The target is a ChrB C-terminal domain-containing protein, or possibly one domain of it. The binding site spans two helical stretches and nearby loops, mixing aromatic side chains with charged and polar ones.

Target sequence: MKWVTRERPVIDRIACPWLIARFIDQEPEFLFVPPNQVLSTAAETGAMPYDIPGVELTHVGDGCSFDAFVAKYGLGRDPAITILSLIVRGADTNRHDLTPQSAGLLAISMGLRDVTPDDHEVLRRGFIIYDALYAWAARRQAEAHSWPPAMKTDAA

Starting binder, a nanobody: QVQLQESGGGLVQAGGSLRLSCAASGHIFRIFVMGWFRQAPGKEREFVGAINLLSGSTSYADSVKDRFTISRDNAKNTVYLEMNNLKPEDTAVYYCAAGRLFNLERMEPDKPNYWGQGTQVTVSS

In silico complex, binder last:
């Protein structure tokens, strides 16, 4: 399926493609275009638009576009996705203190865009970051509050 | 290109146990779920269970949920199916499968991107 948003992706526009590629669409195609061409490109190509004003999959209330995807596709049943939603929301809104990870994700996301001129390469590199964050979030549920953190193996 | 190699199939008495293995090789960084399907003679291929390769979360078909366990050896890129309290109705060819999506509850026969060759499991009464 084709998915289209604004070029030069950061935060939501990396996180949402990650969520699509890992949970929603087996063969996603991501299009990045100037902001004023997103809706016309969606109409011409059949791509699903996201993270622009006036579409279904965008910021609603205090939530970011990632939150809209989680709600639409019922992904909140995964506790690691619930943790990621808070981190991404904090990074993508003016609530950078919402989690300890939100300000860090913001800084990394901005830096990634600045050193990576190709938008698809931003996704490729960003997906490594989100895979790692997802794995960390999944394990966070079982770690004891001790220092240093205990070693953990995957459960059956 | 991902290759999946099953092993550990065989003949076992009802009530017995068996452990299947599936080793993944090739472009394994492209897969995020691994699991097991089975096909009895004259029946459709059916989902048995799967594991999310990043989170370790597992999902099972209702018919095997209390008897089968999936685990993973991260170092060997190998997934195991431990089958306990085997019944004659568990007799089938067991296929390892792998996919690009984390969503385990949607592991239908047309969802996996890669398949193993299958290994026969026969449970005698």
């Amino acid at each position: 399926m084709k998915w289209v948003t604004r070029e030069r992706p950061v935060i939501d526009r990396i996180a949402c493609p990650w969520l699509i590629a890992r949970f929603i669409d087996q063969e996603p195609e991501f299009l990045f275009v100037p902001p004023n061409q997103v809706l016309s490109t969606a109409a011409e190509t059949g791509a699903m638009p996201y993270d622009i004003p006036g579409v279904e999959l965008t910021h609603v209330g205090d939530g970011c576009s990632f939150d809209a995807f989680v709600a639409k596709y019922g992904l909140g049943r995964d506790p690691a996705i619930t943790i990621l939603s808070l981190i991404v929301r904090g990074a993508d809104t003016n609530r950078h203190d919402l989690t300890p990870q939100s300000a860090g994700l913001l800084a990394i996301s901005m830096g990634l865009r600045d050193v990576t001129p190709d938008d698809h390469e931003v996704l490729r590199r960003g997906f490594i970051i989100y895979d790692a964050l997802y794995a960390w979030a999944a394990r966070r549920q079982a770690e004891a509050h001790s220092w240093p953190p205990a070693m953990k193996t995957d459960a059956a | 290109q991902v290759q999946l190699q099953e092993s550990g199939g065989g003949l076992v008495q009802a009530g017995g146990s068996l452990r299947l293995s599936c080793a993944a090789s090739g472009h394994i960084f492209r897969i995020f779920v691994m699991g097991w399907f089975r096909q009895a003679p004259g029946k459709e291929r059916e989902f048995v269970g799967a594991i999310n390769l990043l989170s370790g979360s597992t999902s099972y078909a209702d018919s095997v949920k209390d008897r089968f366990t999936i685990s993973r050896d991260n170092a060997k890129n190998t997934v195991y199916l431990e089958m306990n309290n085997l019944k004659p109705e568990d007799t089938a060819v067991y296929y390892c499968a792998a996919g690009r999506l984390f969503n385990l509850e949607r592991m239908e026969p047309d969802k996996p991107n890669y398949w193993g060759q299958g290994t026969q499991v026969t449970v005698s009464s």

All structures and outcomes here are predictions from a model, and none has been checked at the bench. Numbering runs sequentially along each chain, not by an antibody scheme.

At the start, the nanobody's CDR3 loop lay along target residues Arg22 to Gln26. CDR2 gathered around target Tyr134, and CDR1 set Phe32 against target Arg22.

## Round 1: Phe102→Val and Lys111→Asn

Two CDR3 edits, Phe102→Val and Lys111→Asn, brought a predicted gain and became the current lead. Valine kept the backbone hydrogen bond to target Arg22 and the packing against Phe23, but gave up the ring's contacts with Arg22 and Tyr134. Position 111 lost its backbone hydrogen bond to target Gln26. These losses don't explain the gain, though they suggest the ring was dispensable.

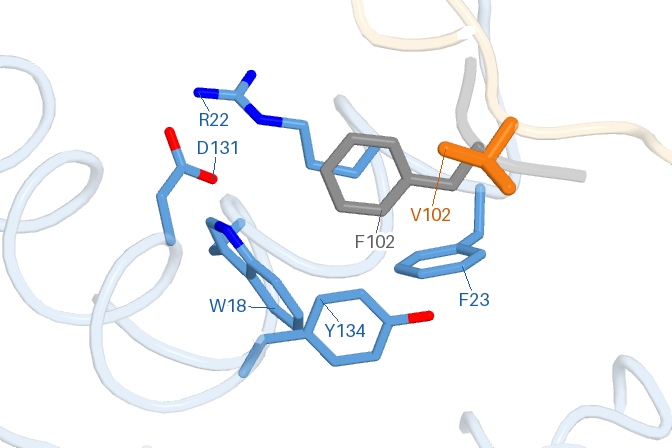
Phe102→Val, with the old side chain in gray, the new in orange, and target residues including Arg22, Phe23 and Tyr134 in blue. Throughout, dashed lines are the polar contacts of just the one model drawn; only those that persist from model to model count as bonds in the text.

## Round 2: Phe32→Ser and Asn113→His

With Phe32→Ser in CDR1 and Asn113→His in CDR3, predicted affinity was far lower. Phe32 had rested against target Arg22, while Asn113 only grazed target Gln26 in the current lead. The variant could not be placed reliably, perhaps because serine lacks a broad face for arginine to lie against.

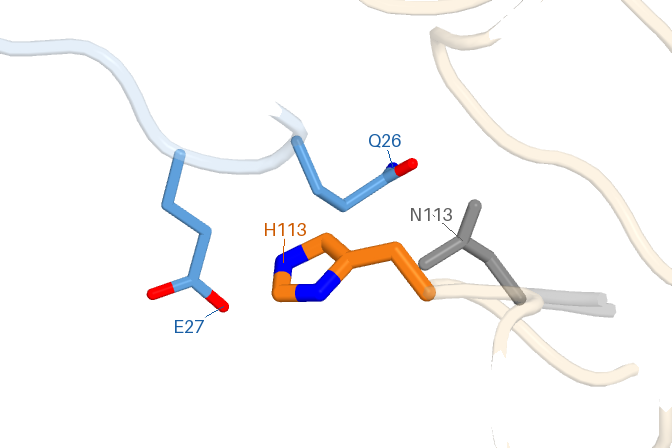
Asn113→His beside target Gln26 and Glu27.

## Round 3: Ser55→Tyr and Leu104→Met

Ser55→Tyr in CDR2 with Leu104→Met in CDR3 came out far behind in the prediction. Ser55 had sat against target Tyr134, whereas Leu104 had no consistent contact. No convincing binding arrangement emerged. A bulky ring at 55 may crowd the helix, but the two edits cannot be separated.

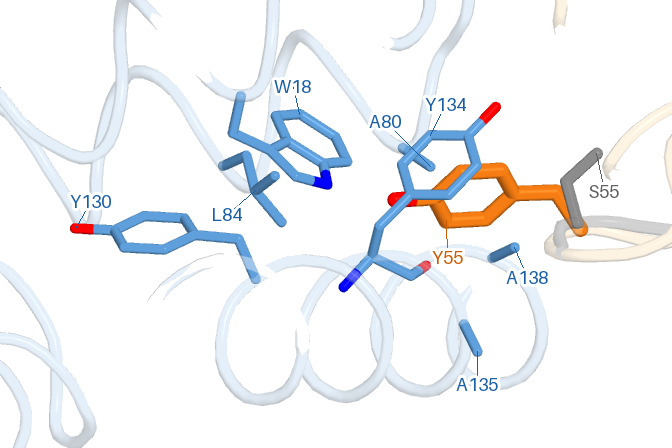
Ser55→Tyr, overlaid on the earlier design's pose, near target Tyr134, Ala135 and Ala138.

## Round 4: Leu54→Gln and Leu104→Trp

A large predicted loss followed Leu54→Gln in CDR2 and Leu104→Trp in CDR3. Leu54 had packed against target Asp131 and Tyr134, and the variant's position was uncertain. Polar glutamine may cover that surface poorly, or tryptophan may disturb CDR3.

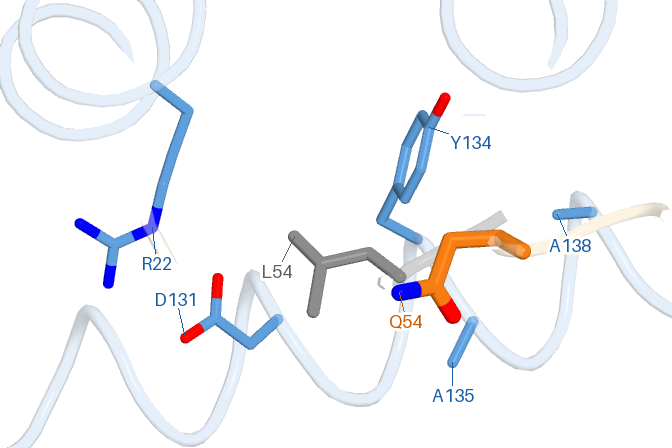
Leu54→Gln near target Asp131 and Tyr134.

## Round 5: Phe32→Met and Leu101→Gln

Phe32→Met in CDR1 and Leu101→Gln in CDR3 made the nanobody less likely to bind, by the model. Methionine kept the contact with target Arg22 and also reached Asp131. Leu101 had touched every target residue from Arg22 to Gln26. Glutamine hydrogen-bonded to the backbone of target Ala21 and Asp25 but let go of Phe23 and Ile24. The new bonds may not have repaid the lost packing and the cost of stripping water from an amide.

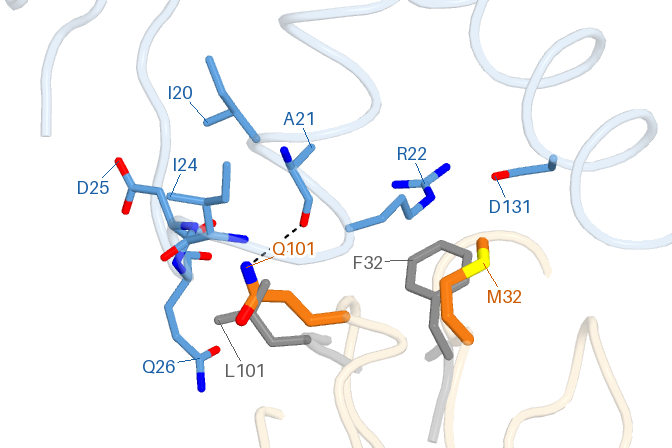
Leu101→Gln and Phe32→Met, with target residues including Ala21, Arg22, Asp25 and Asp131.

## Round 6: Ser55→Thr and Ser57→Ile

The CDR2 pair Ser55→Thr and Ser57→Ile produced a large predicted loss. Both new side chains reached target Ala138, and Thr55 still touched target Tyr134. But the nanobody shifted: despite some new contacts elsewhere, its Arg100 lost a salt bridge to target Glu27, and Leu101 left target Ile24 and Gln26. Extra packing in one loop seems to have cost another its grip.

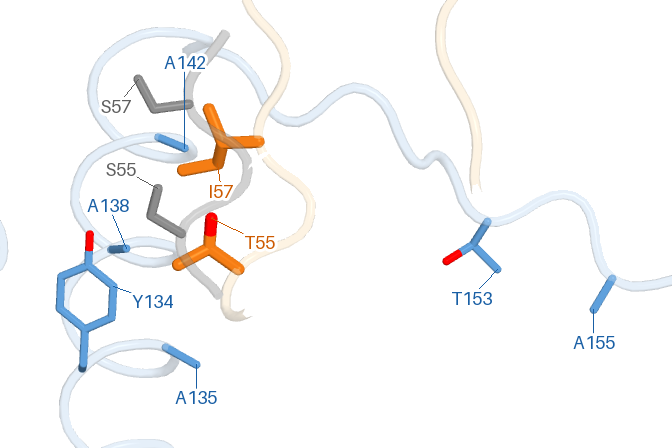
Ser55→Thr and Ser57→Ile near target Tyr134 and Ala138.

## Round 7: Phe32→Asp and Leu54→Val

Predicted affinity fell sharply with Phe32→Asp in CDR1 and Leu54→Val in CDR2. The model gave no dependable complex. Aspartate could in principle pair with target Arg22, but it sacrifices the ring's packing surface, and the shorter valine may not reach target Asp131 and Tyr134.

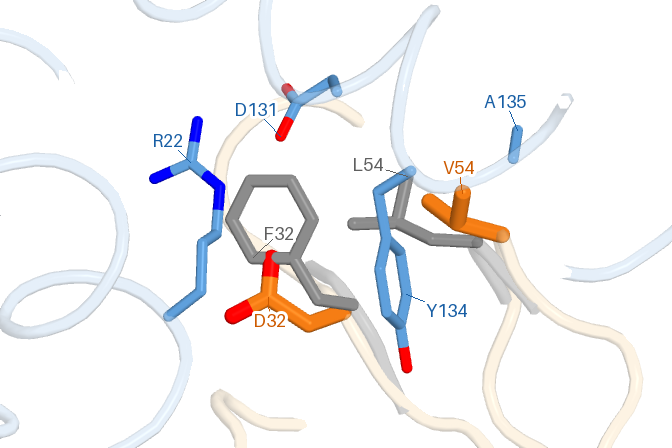
Leu54→Val and Phe32→Asp, overlaid on the earlier design's pose, near target Arg22, Asp131 and Tyr134.

## Round 8: Phe32→Tyr and Glu105→Arg

Combining Phe32→Tyr in CDR1 with Glu105→Arg in CDR3 left the design far behind in the prediction. Tyrosine stayed against target Arg22 and added a hydrogen bond to it. Glu105 had brushed target Arg77, but arginine made no lasting contact, possibly because like charges repel. The nanobody also moved, breaking the hydrogen bond from Asn52 to target Tyr134 and pulling Leu101 off target Ile24.

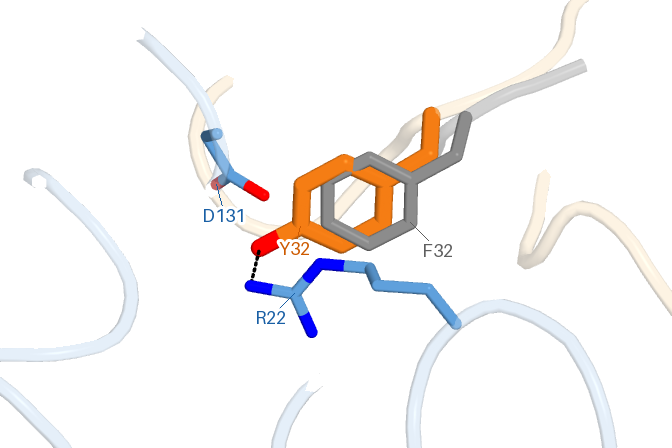
Phe32→Tyr beside target Arg22 and Asp131.

## Round 9: Leu54→Val and Ser59→Phe

Leu54→Val and Ser59→Phe, both in CDR2, made binding much less likely, by the model. Ser59 had held no regular contact, and the variant found no clear placement. Valine at 54 had now fared badly with two different partners, which suggests, without proving, that leucine's reach toward target Asp131 and Tyr134 matters.

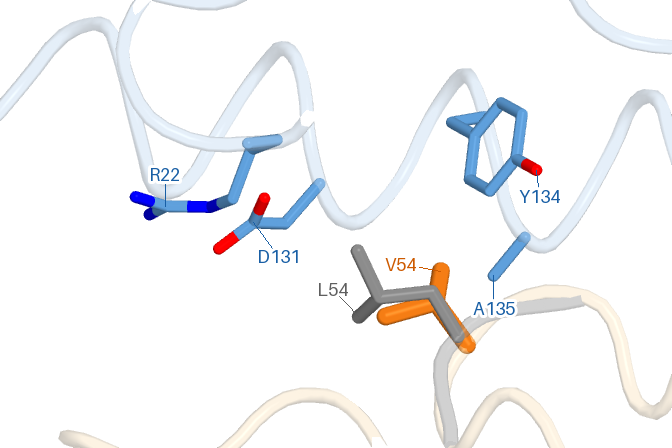
Leu54→Val, overlaid on the earlier design's pose, near target Asp131 and Tyr134.

## Round 10: Leu101→Ile and Asn111→Phe

In CDR3, Leu101→Ile and Asn111→Phe gave a large predicted loss. Phe111 restored a backbone hydrogen bond to target Gln26, but Ile101 missed target Arg22 and Ile24. The binder shifted, and Asn52 and Ser55 lost their contacts with target Tyr134. Isoleucine branches closer to the backbone than leucine, so shape may matter here as much as hydrophobicity.

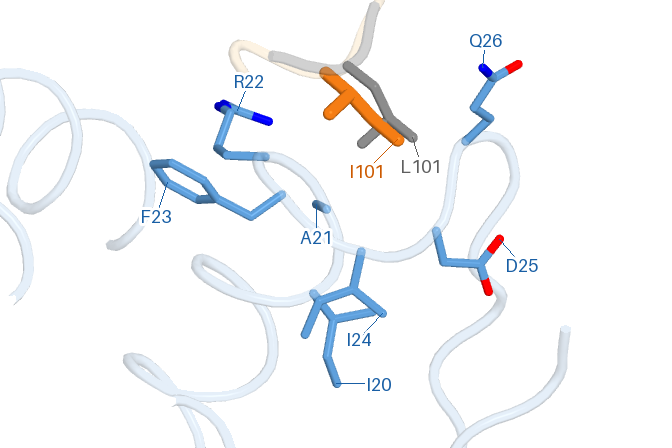
Leu101→Ile along target Ile20 to Gln26.

## Round 11: Val102→Ile and Pro112→Ala

The CDR3 edits Val102→Ile and Pro112→Ala came out ahead in the prediction, replacing the round 1 design as the current lead. Like valine, isoleucine made the backbone hydrogen bond to target Arg22 and leaned on Phe23. Neither residue at 112 touched the target consistently. The contacts leave the gain unexplained, though isoleucine may fill the space better, or removing proline may relax the loop.

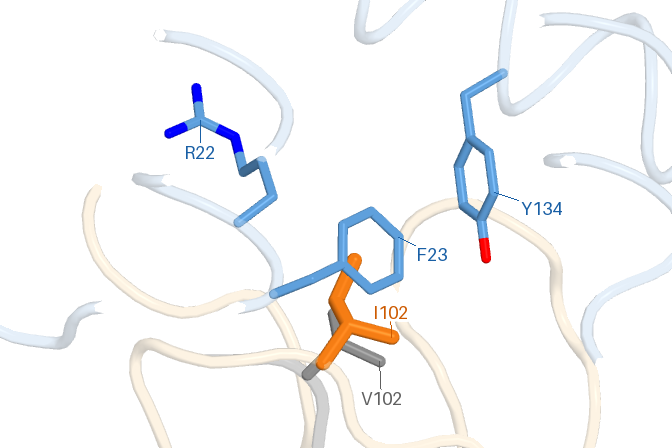
Val102→Ile beside target Arg22, Phe23 and Tyr134.

## Round 12: Ser55→Phe and Asn113→Gln

Ser55→Phe in CDR2 and Asn113→Gln in CDR3 sent predicted affinity far lower. The modelled complex was too uncertain to read. Phenylalanine may not fit where serine met target Tyr134, and the longer glutamine could misplace the hydrogen bond that Asn113 made to target Gln26 in the current lead.

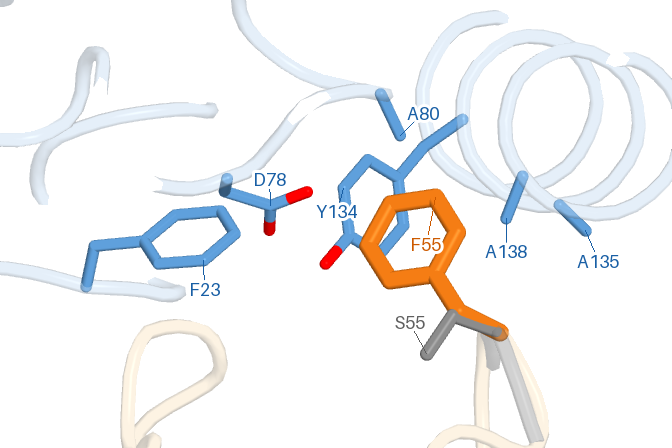
Ser55→Phe, overlaid on the earlier design's pose, near target Phe23, Tyr134 and Ala138.

## Round 13: Phe32→Trp and Asn52→Tyr

The design with Phe32→Trp in CDR1 and Asn52→Tyr in CDR2 was much less likely to bind, by the model. It settled into no trustworthy position. The larger rings may have upset Phe32's packing against target Arg22, Asn52's hydrogen bond to target Tyr134, or both.

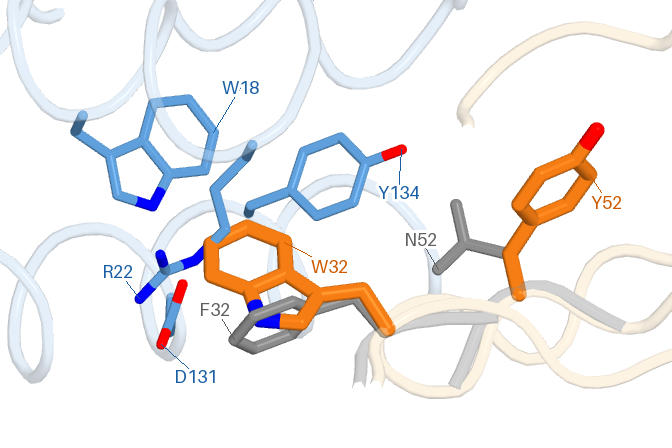
Phe32→Trp and Asn52→Tyr, overlaid on the earlier design's pose, near target Arg22 and Tyr134.

## Round 14: Leu54→Pro and Arg100→Leu

For Leu54→Pro in CDR2 and Arg100→Leu in CDR3, the predicted loss was large. Leucine cannot form Arg100's salt bridge to target Glu27, and proline may bend CDR2 away from target Tyr134. Without a reliable structure, either could be responsible.

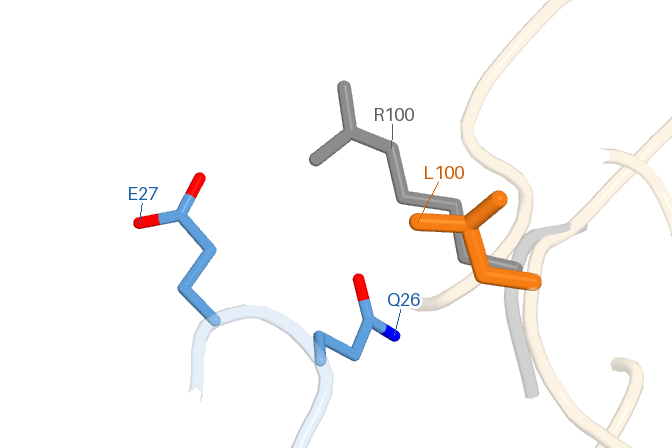
Arg100→Leu, overlaid on the earlier design's pose, beside target Gln26 and Glu27.

## Round 15: Ser55→Asp and Ile102→Tyr

Ser55→Asp in CDR2 and Ile102→Tyr in CDR3 trailed far behind the current lead in the prediction. How the variant would sit was unresolved. Aspartate may bury a charge beside target Tyr134, while tyrosine brings bulk and a hydroxyl to a nonpolar contact with target Phe23.

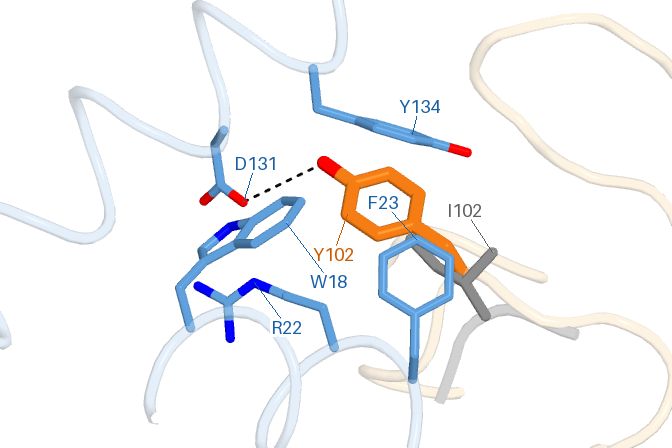
Ile102→Tyr near target Arg22, Phe23 and Tyr134.

## Round 16: Leu54→Phe and Leu101→Tyr

Predicted affinity was much lower with Leu54→Phe in CDR2 and Leu101→Tyr in CDR3. Phe54 kept target Tyr134 and traded Asp131 for Ala135 and Arg139. Tyr101 hydrogen-bonded to the backbone of target Phe23 but lost Asp25. As the binder shifted, Arg100 left target Glu27 and approached the like-charged Arg22, Ser55 left target Tyr134, and Asn113 lost its bond to target Gln26. Those costs probably outweighed the added contacts.

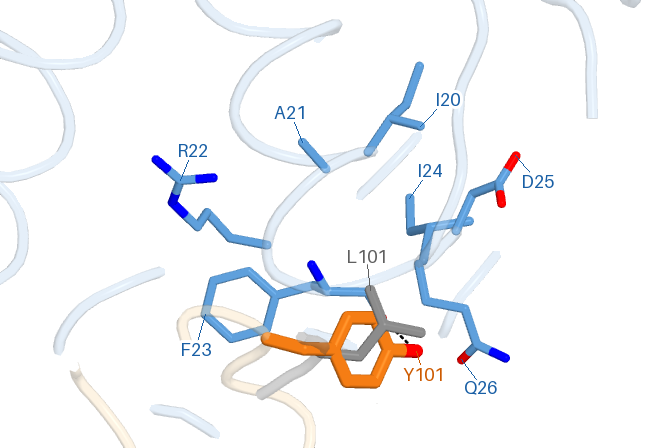
Leu101→Tyr along target Ile20 to Gln26.

## What the target wants

The best design came from round 11, far ahead of the start in the prediction, with a moderately confident interface. It carried Phe102→Ile, Lys111→Asn and Pro112→Ala.

Final sequence: QVQLQESGGGLVQAGGSLRLSCAASGHIFRIFVMGWFRQAPGKEREFVGAINLLSGSTSYADSVKDRFTISRDNAKNTVYLEMNNLKPEDTAVYYCAAGRLINLERMEPDNANYWGQGTQVTVSS

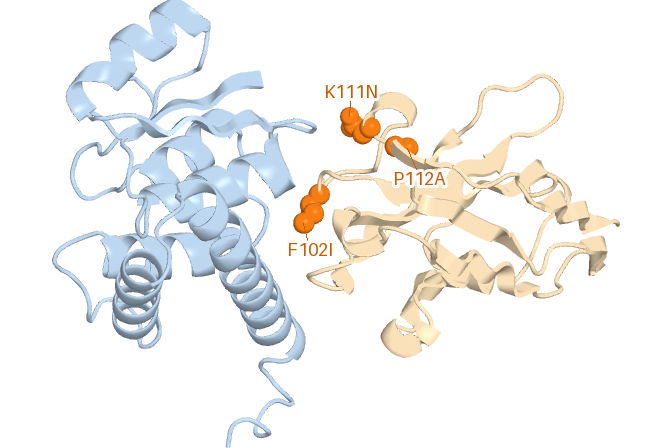
The final complex, with the target pale blue, the binder pale orange and side chains that differ from the start as orange spheres.

Because edits came in pairs, preferences at single positions are inferences. In CDR3, the predictions favor leucine at 101, spanning target Arg22 to Gln26, and a branched aliphatic residue at 102, against target Phe23 with its backbone bonded to Arg22. Polar partners surround that core: Arg100 for target Glu27, Glu105 for target Arg77 and Asn113 for target Gln26. Leu104 adds packing against target Asp78.

Elsewhere, they favor phenylalanine at 32 against target Arg22, and a close fit around target Tyr134 from hydrogen-bonding Asn52, nonpolar Leu54 and small, neutral Ser55. They argue against adding bulk or charge to CDR2, reshaping the leucines at 54 and 101, and gaining a local contact at the price of moving the rest of the interface.